Interviewer: This site on Proteasome assembly chaperone 3, from an Asgard group organism, mixes helices rich in arginine, lysine and methionine with loops rich in glutamate. How does an antibody Fv accommodate both charges and the greasy surface between them?

The target, possibly one domain of the protein, is: MDAKNINDFDVETKTGSLRVRVMYLENGLIILLSDSSEFRLGNTAVSIPEGRGRNEPASTTLFSKAMDSTLARTLAERISSWTEKSCILVVSVKDFDRASTMGVMRALKQHLQQE

The starting design is: VH: EVQLVESGGGLIQPGGSLRLSCAASGLSISNKHMSWVRQAPGKGLEWVSVIGLTGSIYYADSVKGRFTISRDNSKNTLYLQMNSLRAEDTAVYYCARYNKDGVSWGQGTLVTVSS VL: DIQMTQSPSSLSASVGDRVTITCQASQDIFPLVNWYQQKPGKAPKLLIYDSDRLLTGVPSRFSGSGSGTDFTFTISSLQPEDIATYYCQQEGKNPYTFGQGTRLEIK

Co-folded model of the target and the binder:
């Protein structure tokens, strides 16, 4: 895979800038969120979109605390539903909150190439 | 410059069939979320059928088994085959195309099911 | 399916009034809400997408806000040409469902 399958951008939040990396795989997306200059492992959600006998997206988490995992799972599920792709979302952001998740989703819609 | 034009509506007796067309110009409908939405006289908007980004197909429960959505990419046209029509199918039928920063709608075509 | 509960179902207001219409989603859909204006005999006209993003050419008196499950559409100063029915629609999950609509009339 080369750089043309990777899309980096920033999302401004109340507490600073978030770095976002989107990696396009043949069968899905890997999305990394970081509040620092480096990407790190963090609260990880994996989701698949709804369909094929399921009316709801399905998701699970890795390396997560209960409260933090809810926002990451919800965001991953919306990304999967909107893109109709499986998604791995890695969140390395202190105090990740709803405003940040909304900012990320809006930015993803603008930067993902659906046309 | 983007246009969606529905056609094929008309007056039909219960039990009859109609095929609606939605011809698109200024955009491709391939690999796009396309939907049929209807509106009965004096009522609200109701989704009817969807082809999603990956080609997944959804039907409202009220039309399952009677309506079939399809598209012909070479003609850039979306179709709705409506069989076993009932009085409650009377509505204006709209075609909609969803994009990252908006939704395009056709003008609608009226289907009246009456004896 | 995600249910969109829109209120009020009808509303009567005077020119110059501030008008507020709400939608509540049955699931968290982030900002993925569209707001439409529909005049009799016409197709729905998109005014706002992503909860608060106005389409080009939409007057600035129209606005939207919200997060999570609770979304608001506002007309800051009602004009006579704003008589219409307004709908919310979610794009958080297929199928993209609509609120029941709000008929807005001038008093």
């Amino acid at each position: 895979m080369d750089a043309k399958n990777i899309n980096d951008f920033d999302v401004e939040t109340k507490t600073g800038s978030l770095r976002v990396r989107v990696m396009y795989l043949e069968n899905g997306l890997i999305i990394l969120l970081s509040d620092s200059s480096e990407f790190r492992l963090g609260n990880t959600a994996v989701s698949i979109p709804e369909g094929r006998g399921r009316n709801e997206p399905a998701s699970t988490t890795l390396f997560s605390k209960a409260m933090d995992s809810t926002l990451a799972r919800t965001l991953a599920e919306r990304i999967s539903s909107w893109t109709e792709k499986s998604c791995i979302l890695v969140v390395s952001v202190k105090d990740f909150d709803r405003a940040s998740t909304m900012g990320v989703m809006r930015a993803l819609k603008q930067h993902l190439q659906q046309e | 410059e983007v246009q969606l034009v529905e056609s094929g509506g008309g007056l039909i007796q219960p039990g009859g069939s109609l095929r609606l067309s939605c011809a698109a110009s200024g955009l491709s409908i391939s690999n796009k979320h396309m939907s049929w939405v209807r509106q009965a006289p004096g009522k609200g908007l109701e989704w009817v059928s969807v082809i999603g980004l990956t080609g997944s197909i959804y039907y409202a429960d009220s039309v399952k088994g009677r309506f079939t959505i399809s598209r012909d990419n070479s003609k850039n046209t979306l179709y709705l085959q409506m069989n076993s029509l009932r009085a409650e199918d009377t509505a204006v039928y709209y075609c909609a195309r969803y994009n990252k920063d908006g939704v395009s709608w056709g003008q609608g075509t009226l289907v009246t099911v009456s004896s | 399916d995600i249910q969109m509960t829109q209120s009020p179902s009808s509303l009567s207001a005077s020119v110059g009034d501030r008008v507020t219409i709400t939608c509540q989603a049955s699931q968290d859909i982030f900002p993925l809400v569209n707001w439409y204006q529909q005049k009799p005999g016409k197709a729905p006209k998109l005014l706002i997408y992503d909860s608060d993003r106005l389409l080009t050419g939409v007057p600035s008196r129209f606005s939207g806000s919200g997060s999570g499950t609770d979304f608001t559409f506002t007309i800051s100063s009602l004009q006579p040409e704003d008589i219409a029915t307004y709908y919310c629609q979610q794009e958080g999950k297929n199928p993209y469902t609509f609120g029941q609509g709000t008929r807005l009339e001038i008093k």

Designer: We can follow that through replacements in the working design, the best so far. Every structure and binding outcome here is a prediction from modeled complexes, not a measurement. H: and L: mark the binder's heavy and light chains, target residues have no prefix, and numbering is sequential along each chain.

Interviewer: What happens with L:D52->Y, in CDR-L2?

Designer: The aspartate forms a salt bridge with R106. Predicted binding is far weaker with tyrosine, and the model cannot settle on a reliable complex. Losing the negative charge beside R106 is the likely cause, so we keep aspartate.

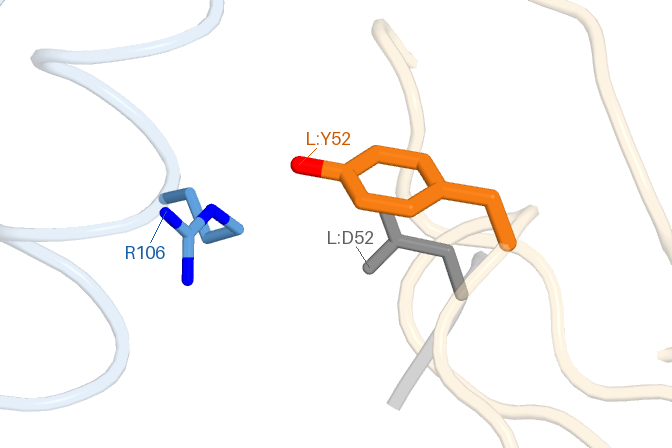
L:D52->Y near R106, with the old side chain gray, the new one orange and target residues blue. In every panel, a dashed line is a polar contact in that particular model; a bond that most other predictions lack is treated as absent in the text.

Interviewer: And L:Y49->N, in the framework?

Designer: This tyrosine has no consistent target contact, yet the replacement ranks far lower. Asparagine only grazes K109. The contacts don't explain the loss, though the ring may support neighboring loops.

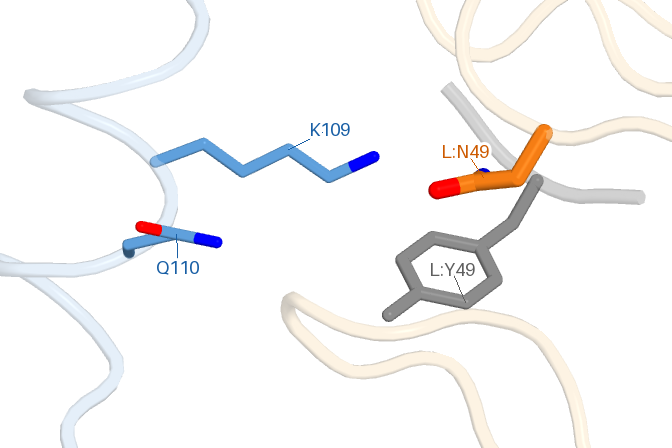
L:Y49->N near K109 and Q110.

Interviewer: What about H:K100->Y, in CDR-H3?

Designer: The lysine just brushes K109 and Q110. The replacement is a predicted gain and enters the working design. Tyrosine packs against both and makes a backbone hydrogen bond to Q113. A neutral ring probably suits this surface better than a positive charge beside K109.

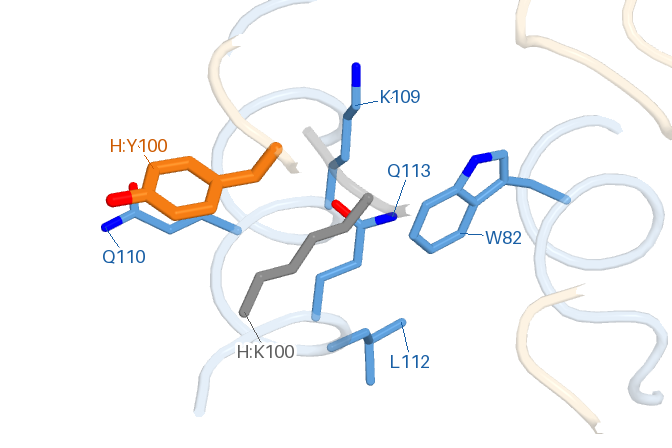
H:K100->Y near K109, Q110 and Q113.

Interviewer: How do L:I29->V and L:N94->Y fare together?

Designer: L:I29 in CDR-L1 lightly touches R78, and L:N94 in CDR-L3 hydrogen-bonds to E84. The pair is strongly disfavored by the calculation. Valine has no stable contact, while tyrosine lies against E50 instead of bonding to E84. This step cannot separate their effects.

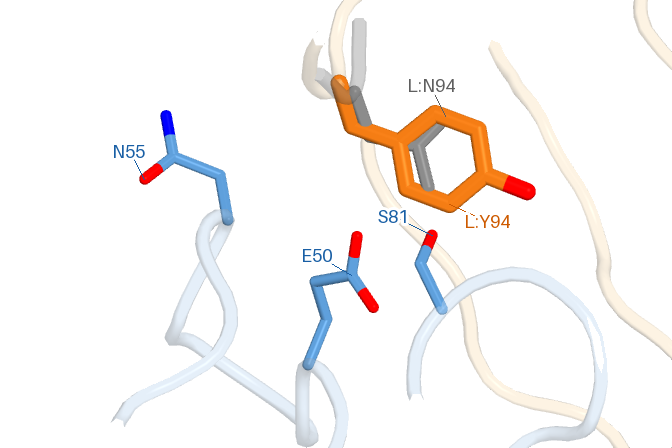
L:N94->Y near E50, N55 and S81, with the old binder overlaid on the new pose.

Interviewer: And L:I29->T alone?

Designer: Starting again from the isoleucine that grazes R78, this ranks lower. Threonine, like valine, loses that contact. The larger hydrophobic side chain may help hold the loop in shape, and it stays.

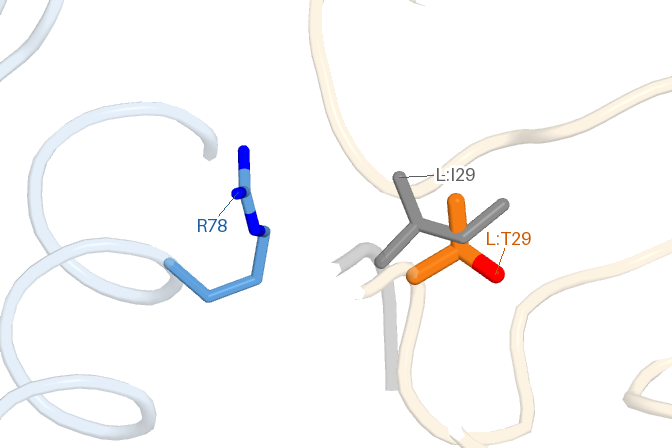
L:I29->T near R78.

Interviewer: What does L:P31->F do in that loop?

Designer: Proline rests against M102 and R106. The new design is predicted to bind more tightly, so we carry it forward. Phenylalanine keeps those contacts and adds M105, probably covering the methionine patch more fully. Elsewhere, H:L53 and H:T54 gain contacts with E84, and H:Y58 with E50, while H:Y100 loses its bond to Q113 and L:K93 leaves E50 and N55.

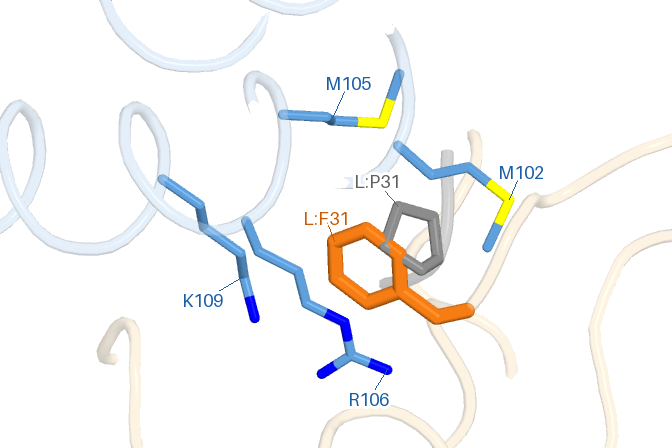
L:P31->F near M102, M105, R106 and K109.

Interviewer: What about H:Y58->H, in CDR-H2?

Designer: Tyrosine packs against E50. The ranking hardly moves, and tyrosine stays. Histidine only skims E50, suggesting that this packing contributes little.

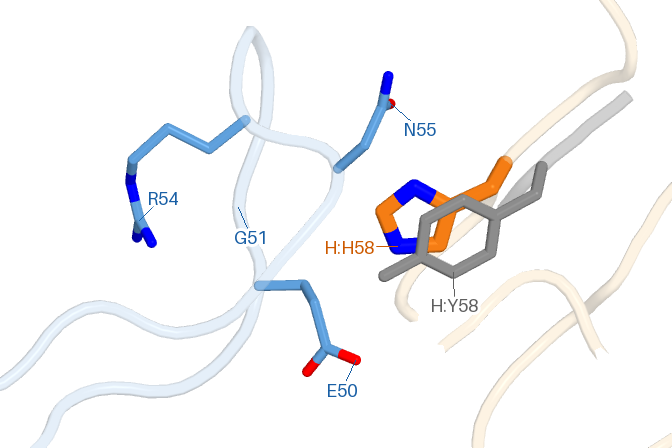
H:Y58->H near E50, G51, R54 and N55.

Interviewer: And L:D28->Q, in CDR-L1?

Designer: Aspartate makes a salt bridge with R98. Glutamine brings a predicted loss. It scarcely reaches R98, and L:F30 also loses its packing there. The charge pair probably secures this end of the loop, so aspartate remains.

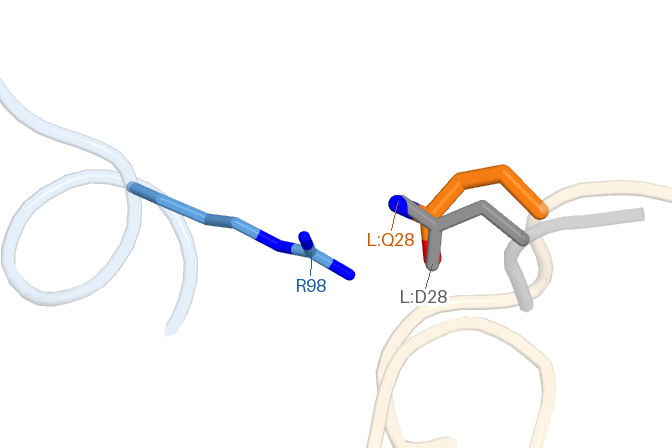
L:D28->Q near R98.

Interviewer: How does H:Y58->I fare?

Designer: It replaces the same ring on E50. Predicted binding is about the same, so we leave it out. Isoleucine makes no lasting contact, while L:F30 picks up T101. Again, the tyrosine's packing looks dispensable.

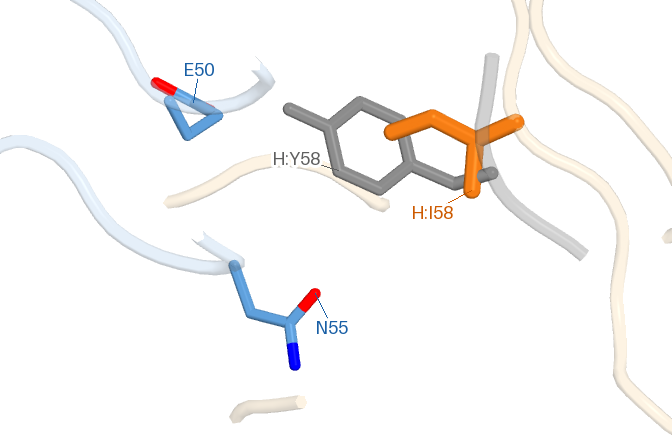
H:Y58->I near E50 and N55.

Interviewer: And H:S28->A, in CDR-H1?

Designer: Serine has no regular contact with the target. The calculation shows no real preference, and serine stays. Alanine makes no contact either, which probably explains the indifference.

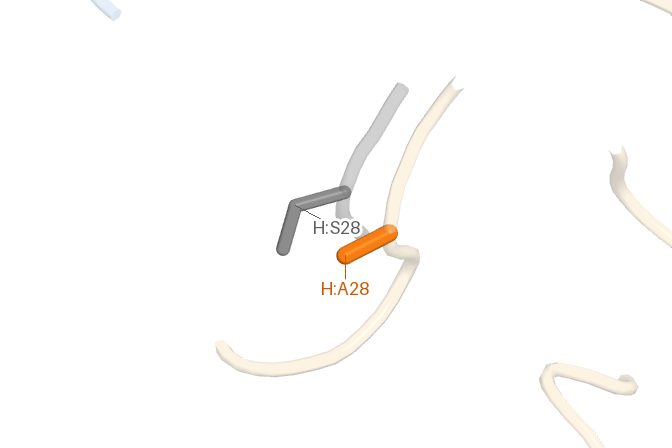
H:S28->A, with no target residue close enough to draw.

Interviewer: What happens with H:L53->T, in CDR-H2?

Designer: Leucine packs against T83 and E84, with a backbone hydrogen bond to E84. The replacement ranks about level and is not kept. Threonine preserves the backbone bond and trades the packing for another hydrogen bond to E84, while H:Y100 regains its bond to Q113. These changes may offset one another.

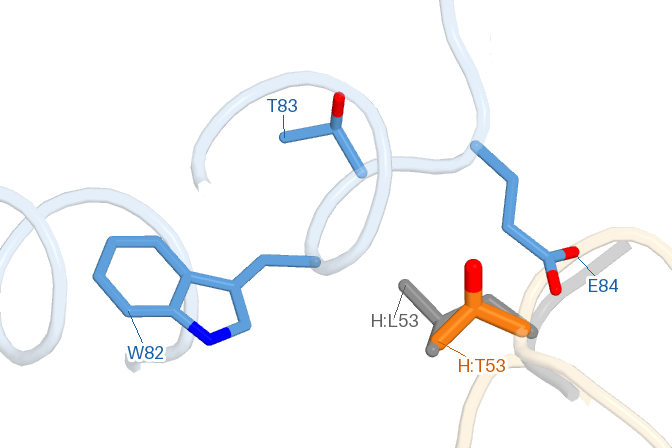
H:L53->T near W82, T83 and E84.

Interviewer: And nearby H:G55->D?

Designer: Glycine makes only glancing contact with E84. Predicted binding is essentially unchanged, so glycine remains. Aspartate is just as peripheral, perhaps too distant for the like charges to matter.

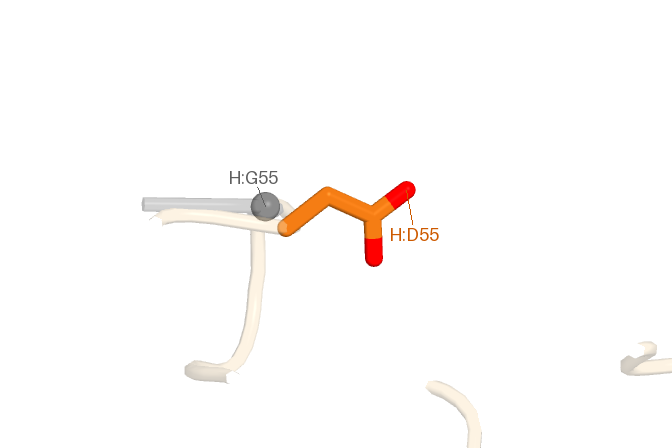
H:G55->D, with no target residue near enough to show.

Interviewer: What about H:Y100->H?

Designer: Tyrosine now packs along K109, Q110, Q113 and Q114, with a backbone hydrogen bond to K109. Histidine ranks much the same, and tyrosine stays. The smaller ring keeps everything except the packing on K109, which L:D50 picks up. Either ring seems to serve.

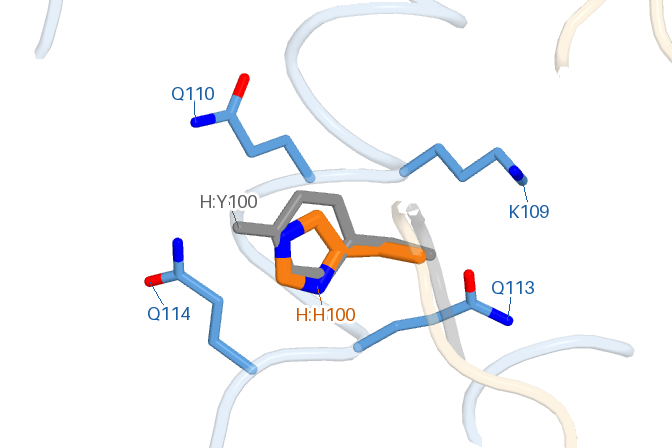
H:Y100->H near K109, Q110, Q113 and Q114.

Interviewer: How do H:Y58->F and L:N94->Y fare together?

Designer: Both old residues now meet E50, H:Y58 by packing and L:N94 through a hydrogen bond. The pair is favored by the calculation and joins the working design. Phenylalanine covers E50 and G51, while the new tyrosine only brushes E50 and N55. L:F30 gains R78, and L:F31 and L:D50 pack against K109. H:Y100 leaves K109, and H:K32 loses a bond to Q113's backbone.

A shift in packing across the interface may explain the gain, but neither replacement can take the credit alone. L:N94->Y also appeared in a disfavored pair, so its partner or surroundings seem to matter.

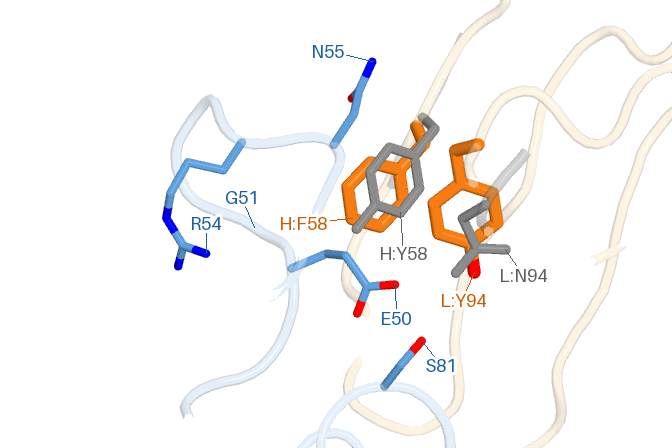
H:Y58->F and L:N94->Y near E50, G51 and N55.

Interviewer: And H:L53->K with L:G92->K?

Designer: H:L53 packs against E84 and bonds to it through the backbone, while L:G92 in CDR-L3 makes a backbone hydrogen bond to R78. The ranking holds roughly steady, and neither is adopted. Those contacts survive, and H:K53 adds a hydrogen bond to W82's backbone. Reliance on backbone bonds may explain the tolerance.

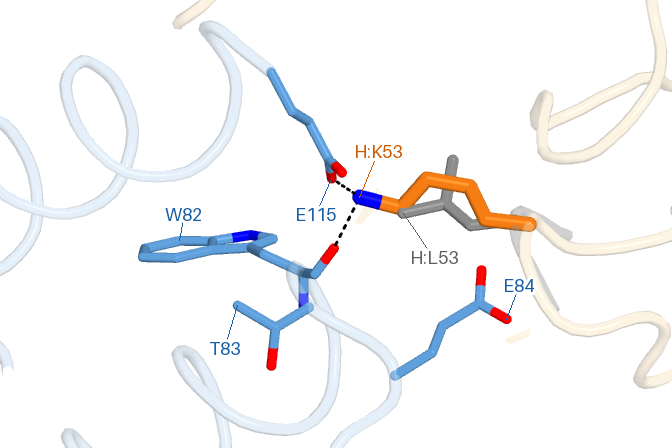
H:L53->K near W82, T83, E84 and E115.

Interviewer: What about L:L32->Y with L:S51->G?

Designer: L:L32 in CDR-L1 packs against K109, and L:S51 in CDR-L2 grazes R106. Together they are predicted to bind far more weakly, so both are dropped. Tyrosine reaches R78, W82 and K109, while glycine loses contact. L:F30 shifts from R78 to R98 and L:E91 gains a backbone bond to R78, but L:F31 loses K109 and H:S56 its bond to E84. The ring may crowd its neighbors, or glycine may loosen its loop; the pair cannot tell us which.

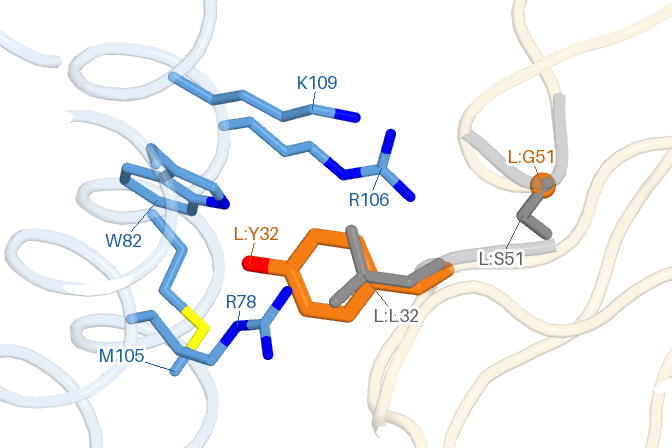
L:L32->Y and L:S51->G near R78, W82, R106 and K109.

Interviewer: Which design comes out best overall?

Designer: The one carrying H:K100->Y, L:P31->F, H:Y58->F and L:N94->Y. It ranks far higher than the start, with a confidently modeled interface.

Its sequence is: VH: EVQLVESGGGLIQPGGSLRLSCAASGLSISNKHMSWVRQAPGKGLEWVSVIGLTGSIFYADSVKGRFTISRDNSKNTLYLQMNSLRAEDTAVYYCARYNYDGVSWGQGTLVTVSS VL: DIQMTQSPSSLSASVGDRVTITCQASQDIFFLVNWYQQKPGKAPKLLIYDSDRLLTGVPSRFSGSGSGTDFTFTISSLQPEDIATYYCQQEGKYPYTFGQGTRLEIK

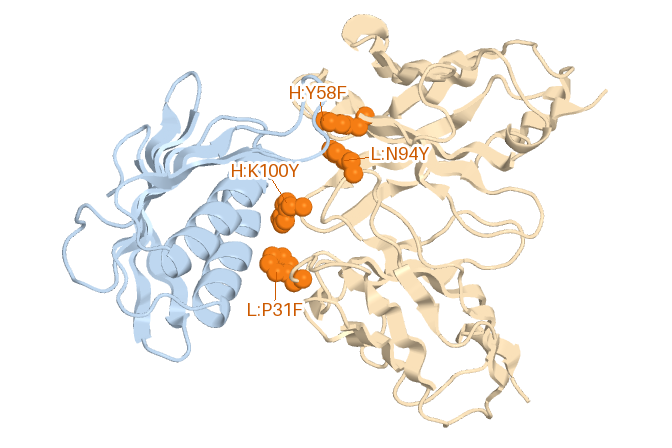
The whole final complex, with the target pale blue, the binder pale orange and side chains that differ from the start as orange spheres.

Interviewer: So what does this target want from a binder?

Designer: The predictions favor aromatic rings on the helical surface, bordered by complementary charges. L:F30 and L:F31 cover M102 and M105, while L:D28 pairs with R98 and L:D52 with R106. A ring at H:100, tyrosine or histidine, lies along Q113 and Q114. H:F58 with L:Y94 is favored as a pair near E50.

The model also retains salt bridges from L:D50 to K109, H:K32 to E115 and L:K93 to E56, though no step tests them. CDR-H2 holds E84 through hydrogen bonds and accepts varied side chains at H:53.

The calculations argue against removing the charge at L:D28 or L:D52, shrinking L:I29 or L:Y49 despite their scant target contact, and combining L:L32->Y with L:S51->G.